User: The target is a ribosome hibernation promoting factor from unclassified Candidatus Dadabacteria: MNIELIGKGIDVSEDLKSYVEHKLSTFEQHLREVGEGEVEVVVTLNVEKHRQRHRVDIDVYLKTPGGGALHAWEESNDIYMSLEFALDDIEKQLNRLKERRLERRKEIAREKTKSHNEEVSSSPLELVVEEKFPILKPISVEEALMVLQDEGRFFLPFRNAETGEISVIYRKKSGKYGLVSS
The starting design is a 70-residue minibinder: GNYFPPPGGWTLEQRIEAMFDAVDELVEQAPEIERREGLRFLKGMADQIPQDDDPALQELRRRLDRLLRQ

Backbone model:
Amino acid sequence: MNIELIGKGIDVSEDLKSYVEHKLSTFEQHLREVGEGEVEVVVTLNVEKHRQRHRVDIDVYLKTPGGGALHAWEESNDIYMSLEFALDDIEKQLNRLKERRLERRKEIAREKTKSHNEEVSSSPLELVVEEKFPILKPISVEEALMVLQDEGRFFLPFRNAETGEISVIYRKKSGKYGLVSS
Amino acid sequence: GNYFPPPGGWTLEQRIEAMFDAVDELVEQAPEIERREGLRFLKGMADQIPQDDDPALQELRRRLDRLLRQ
């Protein structure tokens, strides 16, 4: 886990740096379970002393193919309190992401079976597409990425819900993902 | 996000370049069965592109044909 700490309106003391690093270390195993490879975390501390506002932004860059990212921010009159609240928000986002992947997997599997039953009655263009690309319904690129990751695949054809086009998401050796659109 | 192309659509050149990259990554990384399935799918996509006289598209199609015969 790579940690970058940025202070705005505050000098980041060694005590504050050690505290942030310690708190993030308790999340390291949780983050590694979601991401593939080294996770990058950027913590931004922004202090407006005249307003007694201490804002913490946490950006988590998951080294998954597709470059998944999480963001949370909190502010209060205490920098340590804002950090704790922002970390709680990140944890909640991680849990929701994990649950969405599981539910989306089940839903996509059911939709794929239904599409095969409907292939015969499709329009000429849709018949050609469904004969080669048995995808039941359009999904987002983000959902396709989750499917690719959850199934441990290197290549996933899908129908893009935002464009209506047949697309492919694929793994790159860099740890990033690529998208091919028709 | 930033990993995917921005909104506003893809040019033919961008689509062909992405297909070349997908081919290279499949050949290098994918298990044989998934590699072959992926190459067949990419060939189908390339064959549906109507600009048949585009030199880059012709090269992409030739490369896919060669790989699928292996």
How does it sit?

Model: Its first two helices lie against the target's C-terminal strands and loops. Binder Asp21, Glu25 and Glu28 meet target Tyr170, Lys172 and Lys173, while binder Phe41 rests in a hydrophobic patch around target Phe155, Pro157 and Val168. All structures and outcomes here are computed, with no binding measured.

User: I only have budget for variants that improve binding. Does G38M+F41L qualify?

Model: It doesn't; predicted binding goes down. Met38 reaches target Phe133, Phe155 and Val168, but Leu41 keeps only Pro157 and Val168, and binder Glu34 loses its hydrogen bond to Phe155's backbone. The added methionine apparently cannot replace the aromatic ring.

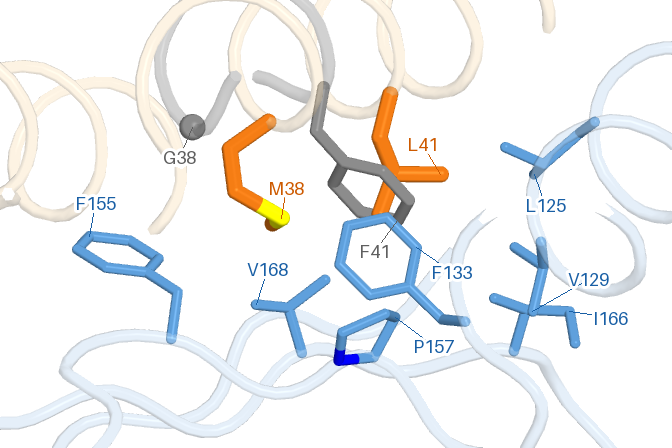
F41L and G38M near target Phe133, Phe155 and Val168, with old side chains gray, new ones orange and target residues blue. Each close-up shows one of several predicted models, with close polar atoms joined by dashes; the text goes by what most predictions agree on, which may be fewer bonds.

User: Is D21N+A22S+F41Y+L42R likely to strengthen binding?

Model: No, it probably weakens it greatly. No reliable placement emerges, so explanations are inferences: Asn21 lacks the charge to pair with target Lys172, and Arg42 puts a charge where leucine touched target Phe155.

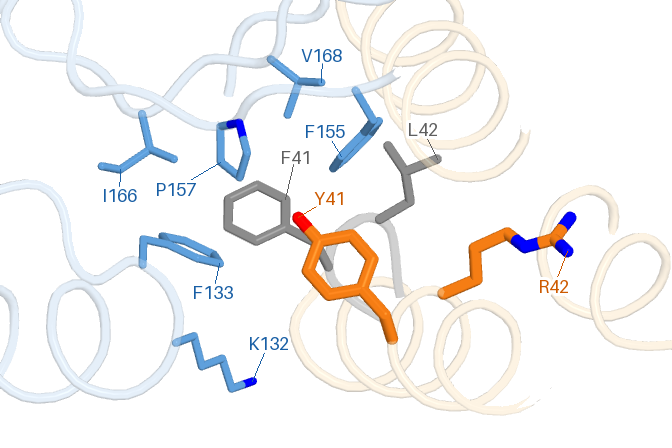
F41Y and L42R near target Phe155, Pro157 and Val168.

User: Does Y3L+F4Y+D21E+E28D make this binder a better binder?

Model: No, it's predicted to be no different. Both acidic swaps preserve their salt bridges. In the previously unengaged N-terminal loop, Leu3 finds target Val141, Ile169 and Tyr177, and Tyr4 hydrogen-bonds to target Glu142, without net benefit.

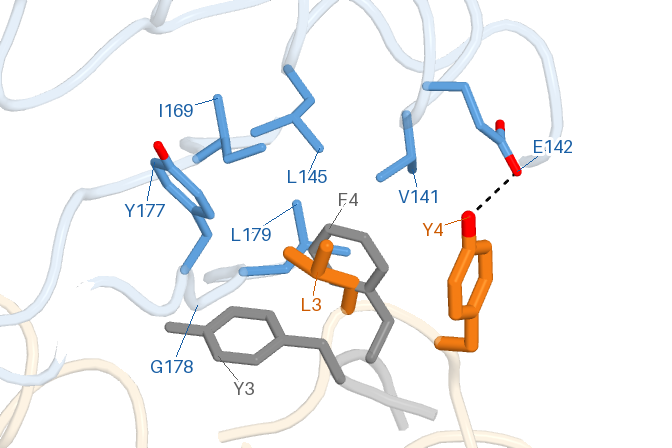
Y3L and F4Y near target Val141, Glu142 and Tyr177.

User: What happens to binding of the target when the binder carries Y3A+R15Y?

Model: Binding probably deteriorates. Ala3 only grazes target Tyr177. Tyr15 lies along the target's last residues but gives up arginine's hydrogen bond to the Ser182 backbone, and binder Met45 leaves target Val180. Either loss could matter.

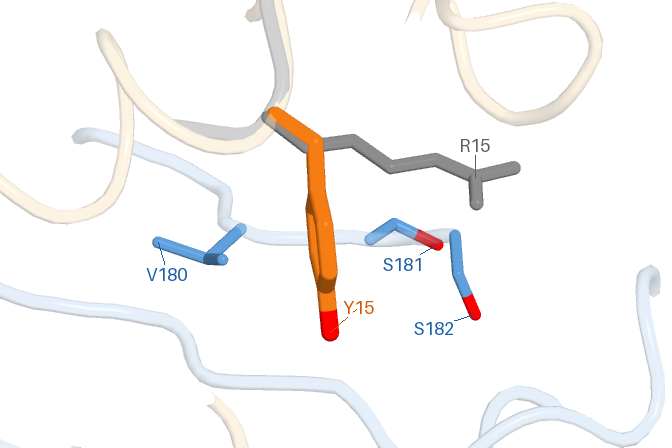
R15Y beside target Val180, Ser181 and Ser182.

User: Should R15H+A22S+E25Q+F41M be avoided?

Model: Yes, predicted binding drops sharply, with no dependable complex. Removing Phe41's ring is one suspect, but the swaps also alter residues facing target Tyr170, Lys172 and Ser182.

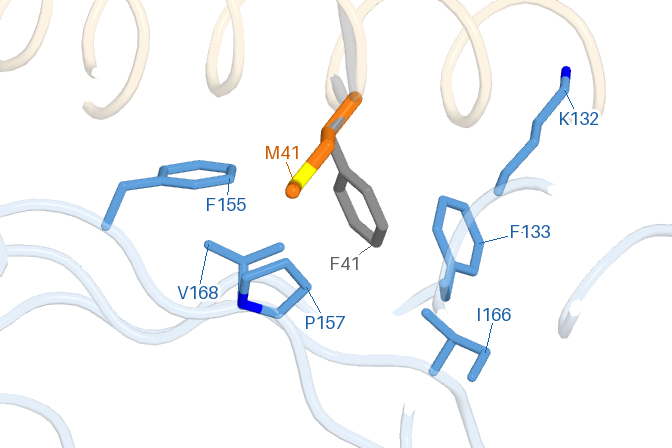
F41M near target Phe155, Pro157 and Ile166.

User: Is Y3L+E37F an upgrade?

Model: Yes, a predicted upgrade, and it becomes the parent sequence. Neither old residue held a lasting contact. Now Leu3 lies along target Tyr177, Gly178 and Leu179, and Phe37, on helix 2, meets target Glu84. Removing a negative charge there may help, though neither swap is isolated.

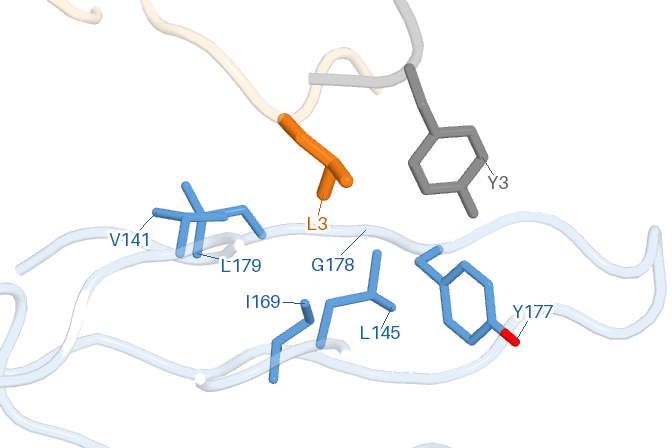
Y3L near target Tyr177, Gly178 and Leu179.

User: On my budget, does F4H+W10P+E25N+I33E qualify?

Model: It qualifies; predicted binding goes up, making this the parent sequence. Pro10 leans on target Ser181 where tryptophan hydrogen-bonded. Asn25 keeps the hydrogen bond to target Lys173's backbone but leaves Tyr170. His4 and Glu33 add nothing evident, so the contacts don't explain the gain.

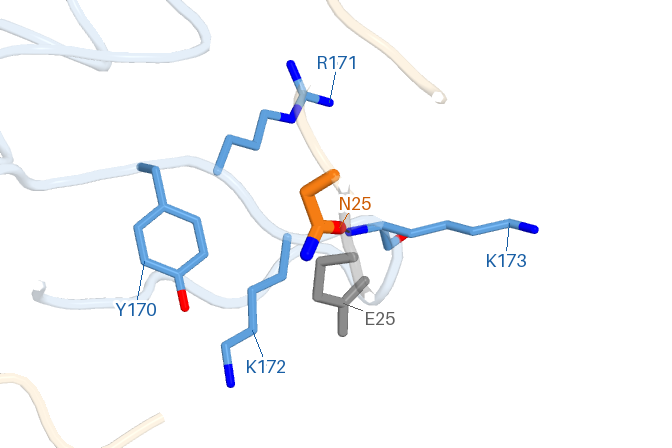
E25N beside target Tyr170, Lys172 and Lys173.

User: Is L3Y+N25E+F37E likely to strengthen binding?

Model: No, it probably weakens it. Glu25 regains target Tyr170, but Tyr3 lets go of Tyr177 and Gly178, and Glu37 abandons Phe155 and Pro157, which Phe37 covers in the parent sequence. Losing those nonpolar contacts plausibly outweighs the recovery.

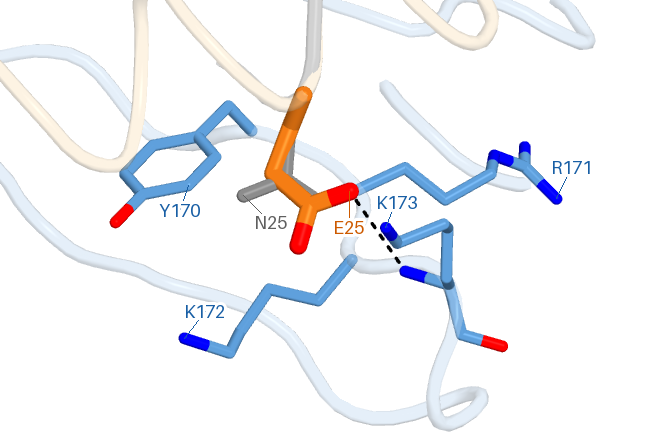
N25E beside target Tyr170, Lys172 and Lys173.

User: Does G1I+P5L+A22R+Q48K make a better binder?

Model: No, a far worse one by prediction, with no trustworthy docking. Positions 1, 5 and 48 had little or no contact. Ala22 sat against target Tyr170, where a long, charged arginine may not fit.

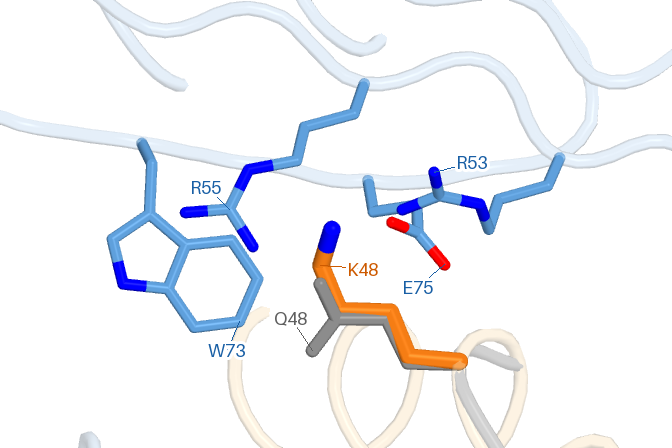
Q48K near target Arg53, Arg55 and Trp73.

User: What happens with R15F+E34L+K43I+D52E?

Model: Binding probably deteriorates badly, and the binder's placement is unresolved. Glu34 hydrogen-bonded to the backbone of target Phe154 and Phe155, and Arg15 to that of Ser182. Their hydrophobic replacements have no side-chain groups for such bonds, a likely cost.

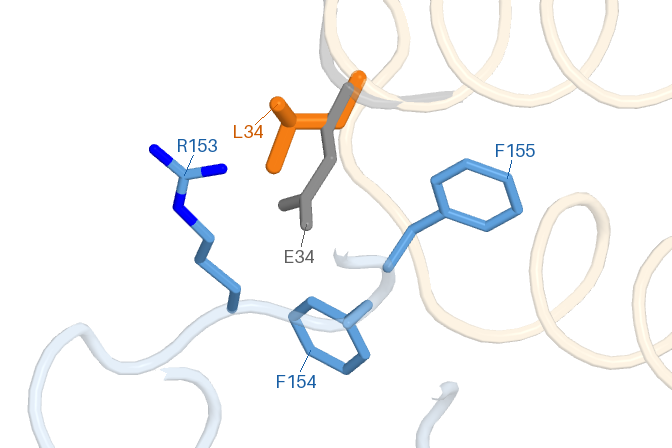
E34L beside target Arg153, Phe154 and Phe155.

User: Should L3H+H4Y+D21E+F41W be avoided?

Model: Yes, predicted binding drops steeply. Glu21 keeps its bonds, but His3 and Tyr4 stay off the target. Trp41 trades target Val168 for Phe133, and binder Gln29 loses its hydrogen bond to target Arg171's backbone. The larger ring may displace the helices.

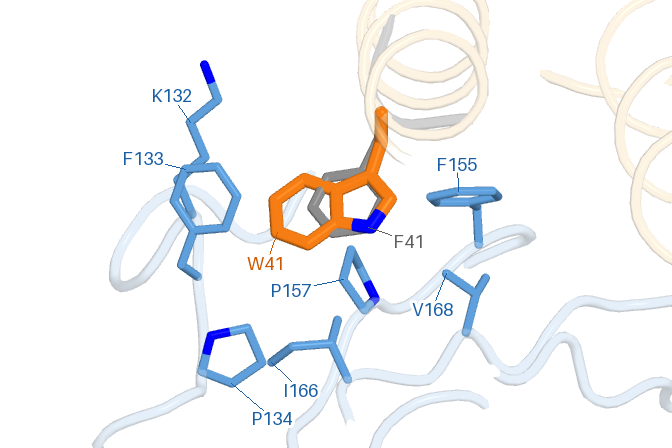
F41W near target Phe133, Phe155 and Val168.

User: Is A18G+Q29M+L42R+D47S an upgrade?

Model: No, a large predicted downgrade, without a credible bound arrangement. Gly18 removes the methyl touching target Val180 and may loosen helix 1. Met29 lacks glutamine's amide for bonding to target Arg171, and Arg42 again puts charge beside Phe155.

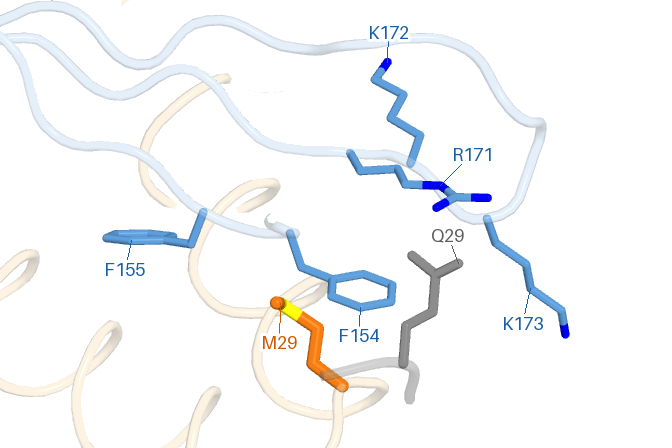
Q29M near target Phe154, Arg171 and Lys173.

User: Does G1S+R40K+D52S earn a place in my budget?

Model: It doesn't; predicted binding is flat. Gly1 only brushed target Tyr177, and none of the new residues holds onto the target, which fits an unchanged result.

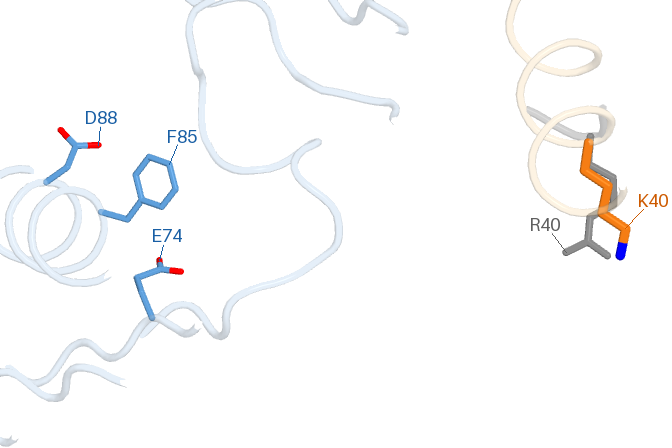
R40K near target Glu74, Phe85 and Asp88.

User: Is D21S+R40W likely to strengthen binding?

Model: No, it probably weakens it. Ser21 still hydrogen-bonds to target Tyr170 but forfeits the Lys172 salt bridge. Trp40 newly reaches the target's Tyr19 and His22 as the binder moves. The missing charge is a plausible cause, though tryptophan could contribute.

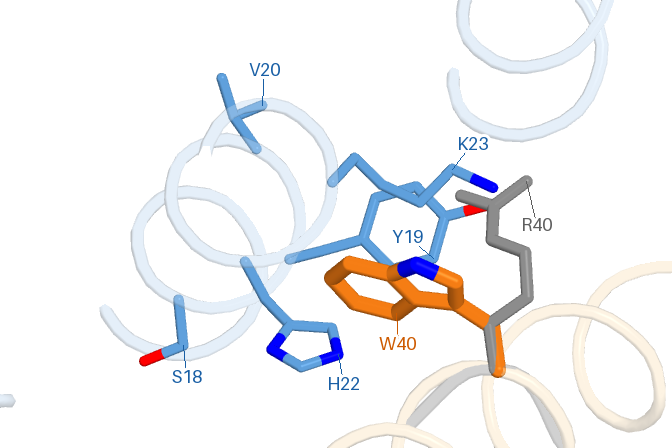
R40W near target Tyr19, His22 and Lys23.

User: Does R15H+F20R+E33V+Q48N make a better binder?

Model: No, it's modelled as no different. His15 hydrogen-bonds to the backbone of target Ser181 instead of Ser182, perhaps an adequate substitute. The other swapped positions remain outside the interface.

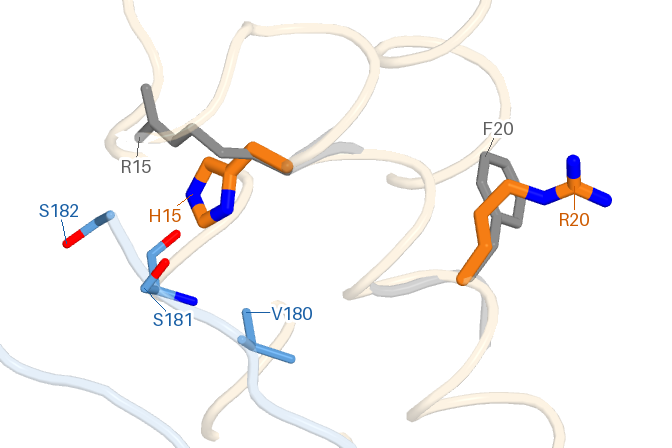
R15H and F20R, with target Val180, Ser181 and Ser182.

User: What happens with G1Y+L3Y+P10V+L42Y?

Model: Binding probably deteriorates severely. Tyr1 and Val10 scarcely meet the target, while Tyr3 moves to target Val141, Glu142 and Leu179. Tyr42 trades target Phe155 for Val168, and binder Phe37 loses Pro157, suggesting that extra bulk disturbs the hydrophobic fit.

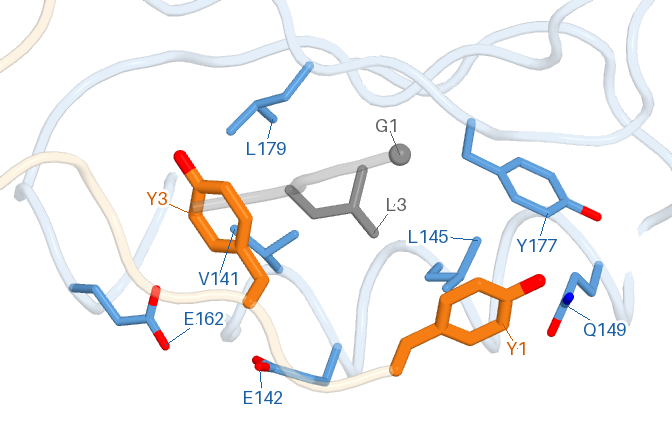
L3Y and G1Y near target Val141, Glu142 and Leu179.

User: Should F20R+R35M+Q58R be avoided?

Model: No, it boosts predicted binding and becomes the parent sequence. None of these positions touches the target before or after, but the complex rearranges so that binder Phe41 also meets target Met81 and Phe85. The benefit looks indirect, and the contacts don't reveal which swap causes it.

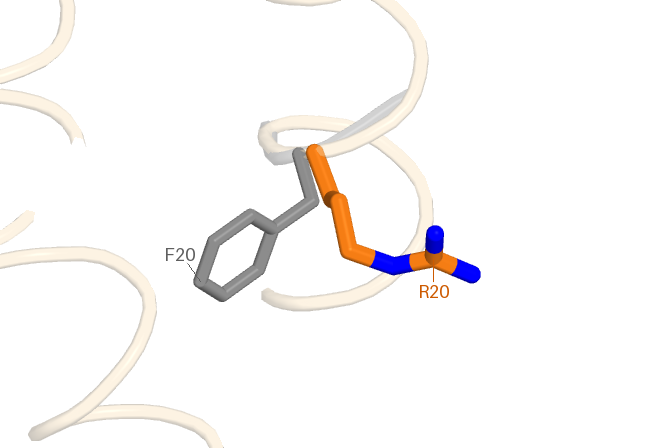
F20R, with no target residue close enough to draw.

User: Is P10W+N25E+E33I+F37E an upgrade?

Model: No, a predicted downgrade. Trp10 hydrogen-bonds to target Ser181, Glu25 recovers Tyr170, and Ile33 stays clear. But Glu37 drops target Glu84 and Pro157 and only skims Phe155, while binder Phe41 loses Met81 and Phe85. Acid seems a poor replacement for this ring.

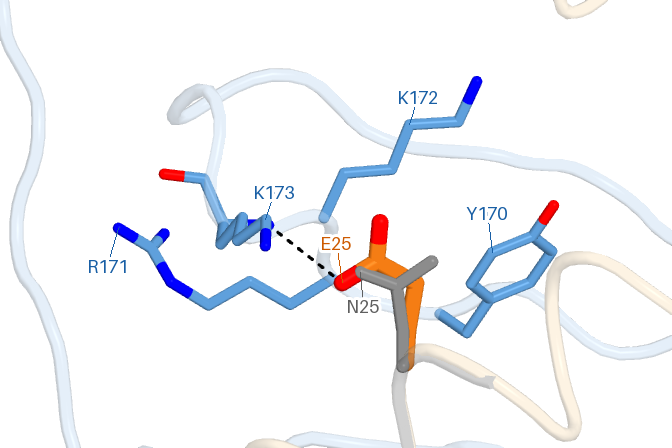
N25E beside target Tyr170, Lys172 and Lys173.

User: Which design is best overall?

Model: The one carrying Y3L+F4H+W10P+F20R+E25N+I33E+R35M+E37F+Q58R, predicted to bind far better than the start, with a confidently modelled interface: GNLHPPPGGPTLEQRIEAMRDAVDNLVEQAPEEEMRFGLRFLKGMADQIPQDDDPALRELRRRLDRLLRQ

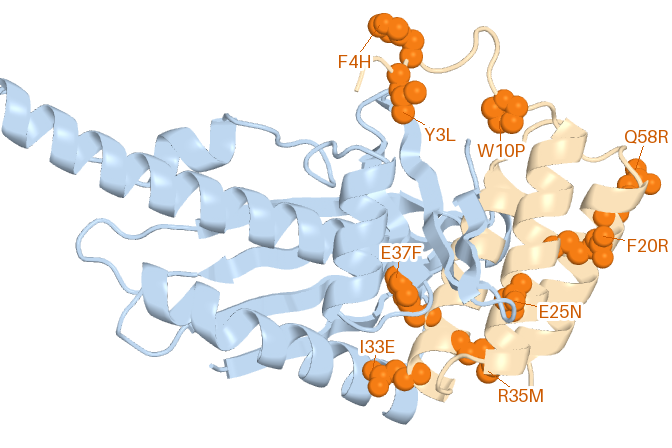
The final complex, with the target pale blue, the binder pale orange and side chains that differ from the start as orange spheres.

User: What does this target want from a binder?

Model: The predictions favor phenylalanines at binder positions 37 and 41, covering target Phe155 and Pro157, with Phe41 also reaching Ile166, Val168, Met81 and Phe85. Leu26 and Leu42 complete that hydrophobic patch. Small Ala22 suits target Tyr170, while Ala18, Met19 and Met45 surround Val180.

At the polar edge, they favor acids at binder 21 and 28 for target Lys172 and Lys173, and backbone hydrogen bonds from binder Asn25, Gln29 and Glu34. Arginine or histidine appears acceptable at 15. Leu3 accompanies a gain, though it is not a firm contact in the final complex.

They disfavor designs that replace Phe41, return glutamate to 37, put arginine or tyrosine at 42, enlarge Ala22, neutralize Asp21, or make 29 or 34 hydrophobic. Every swap comes with others, so each preference remains an inference.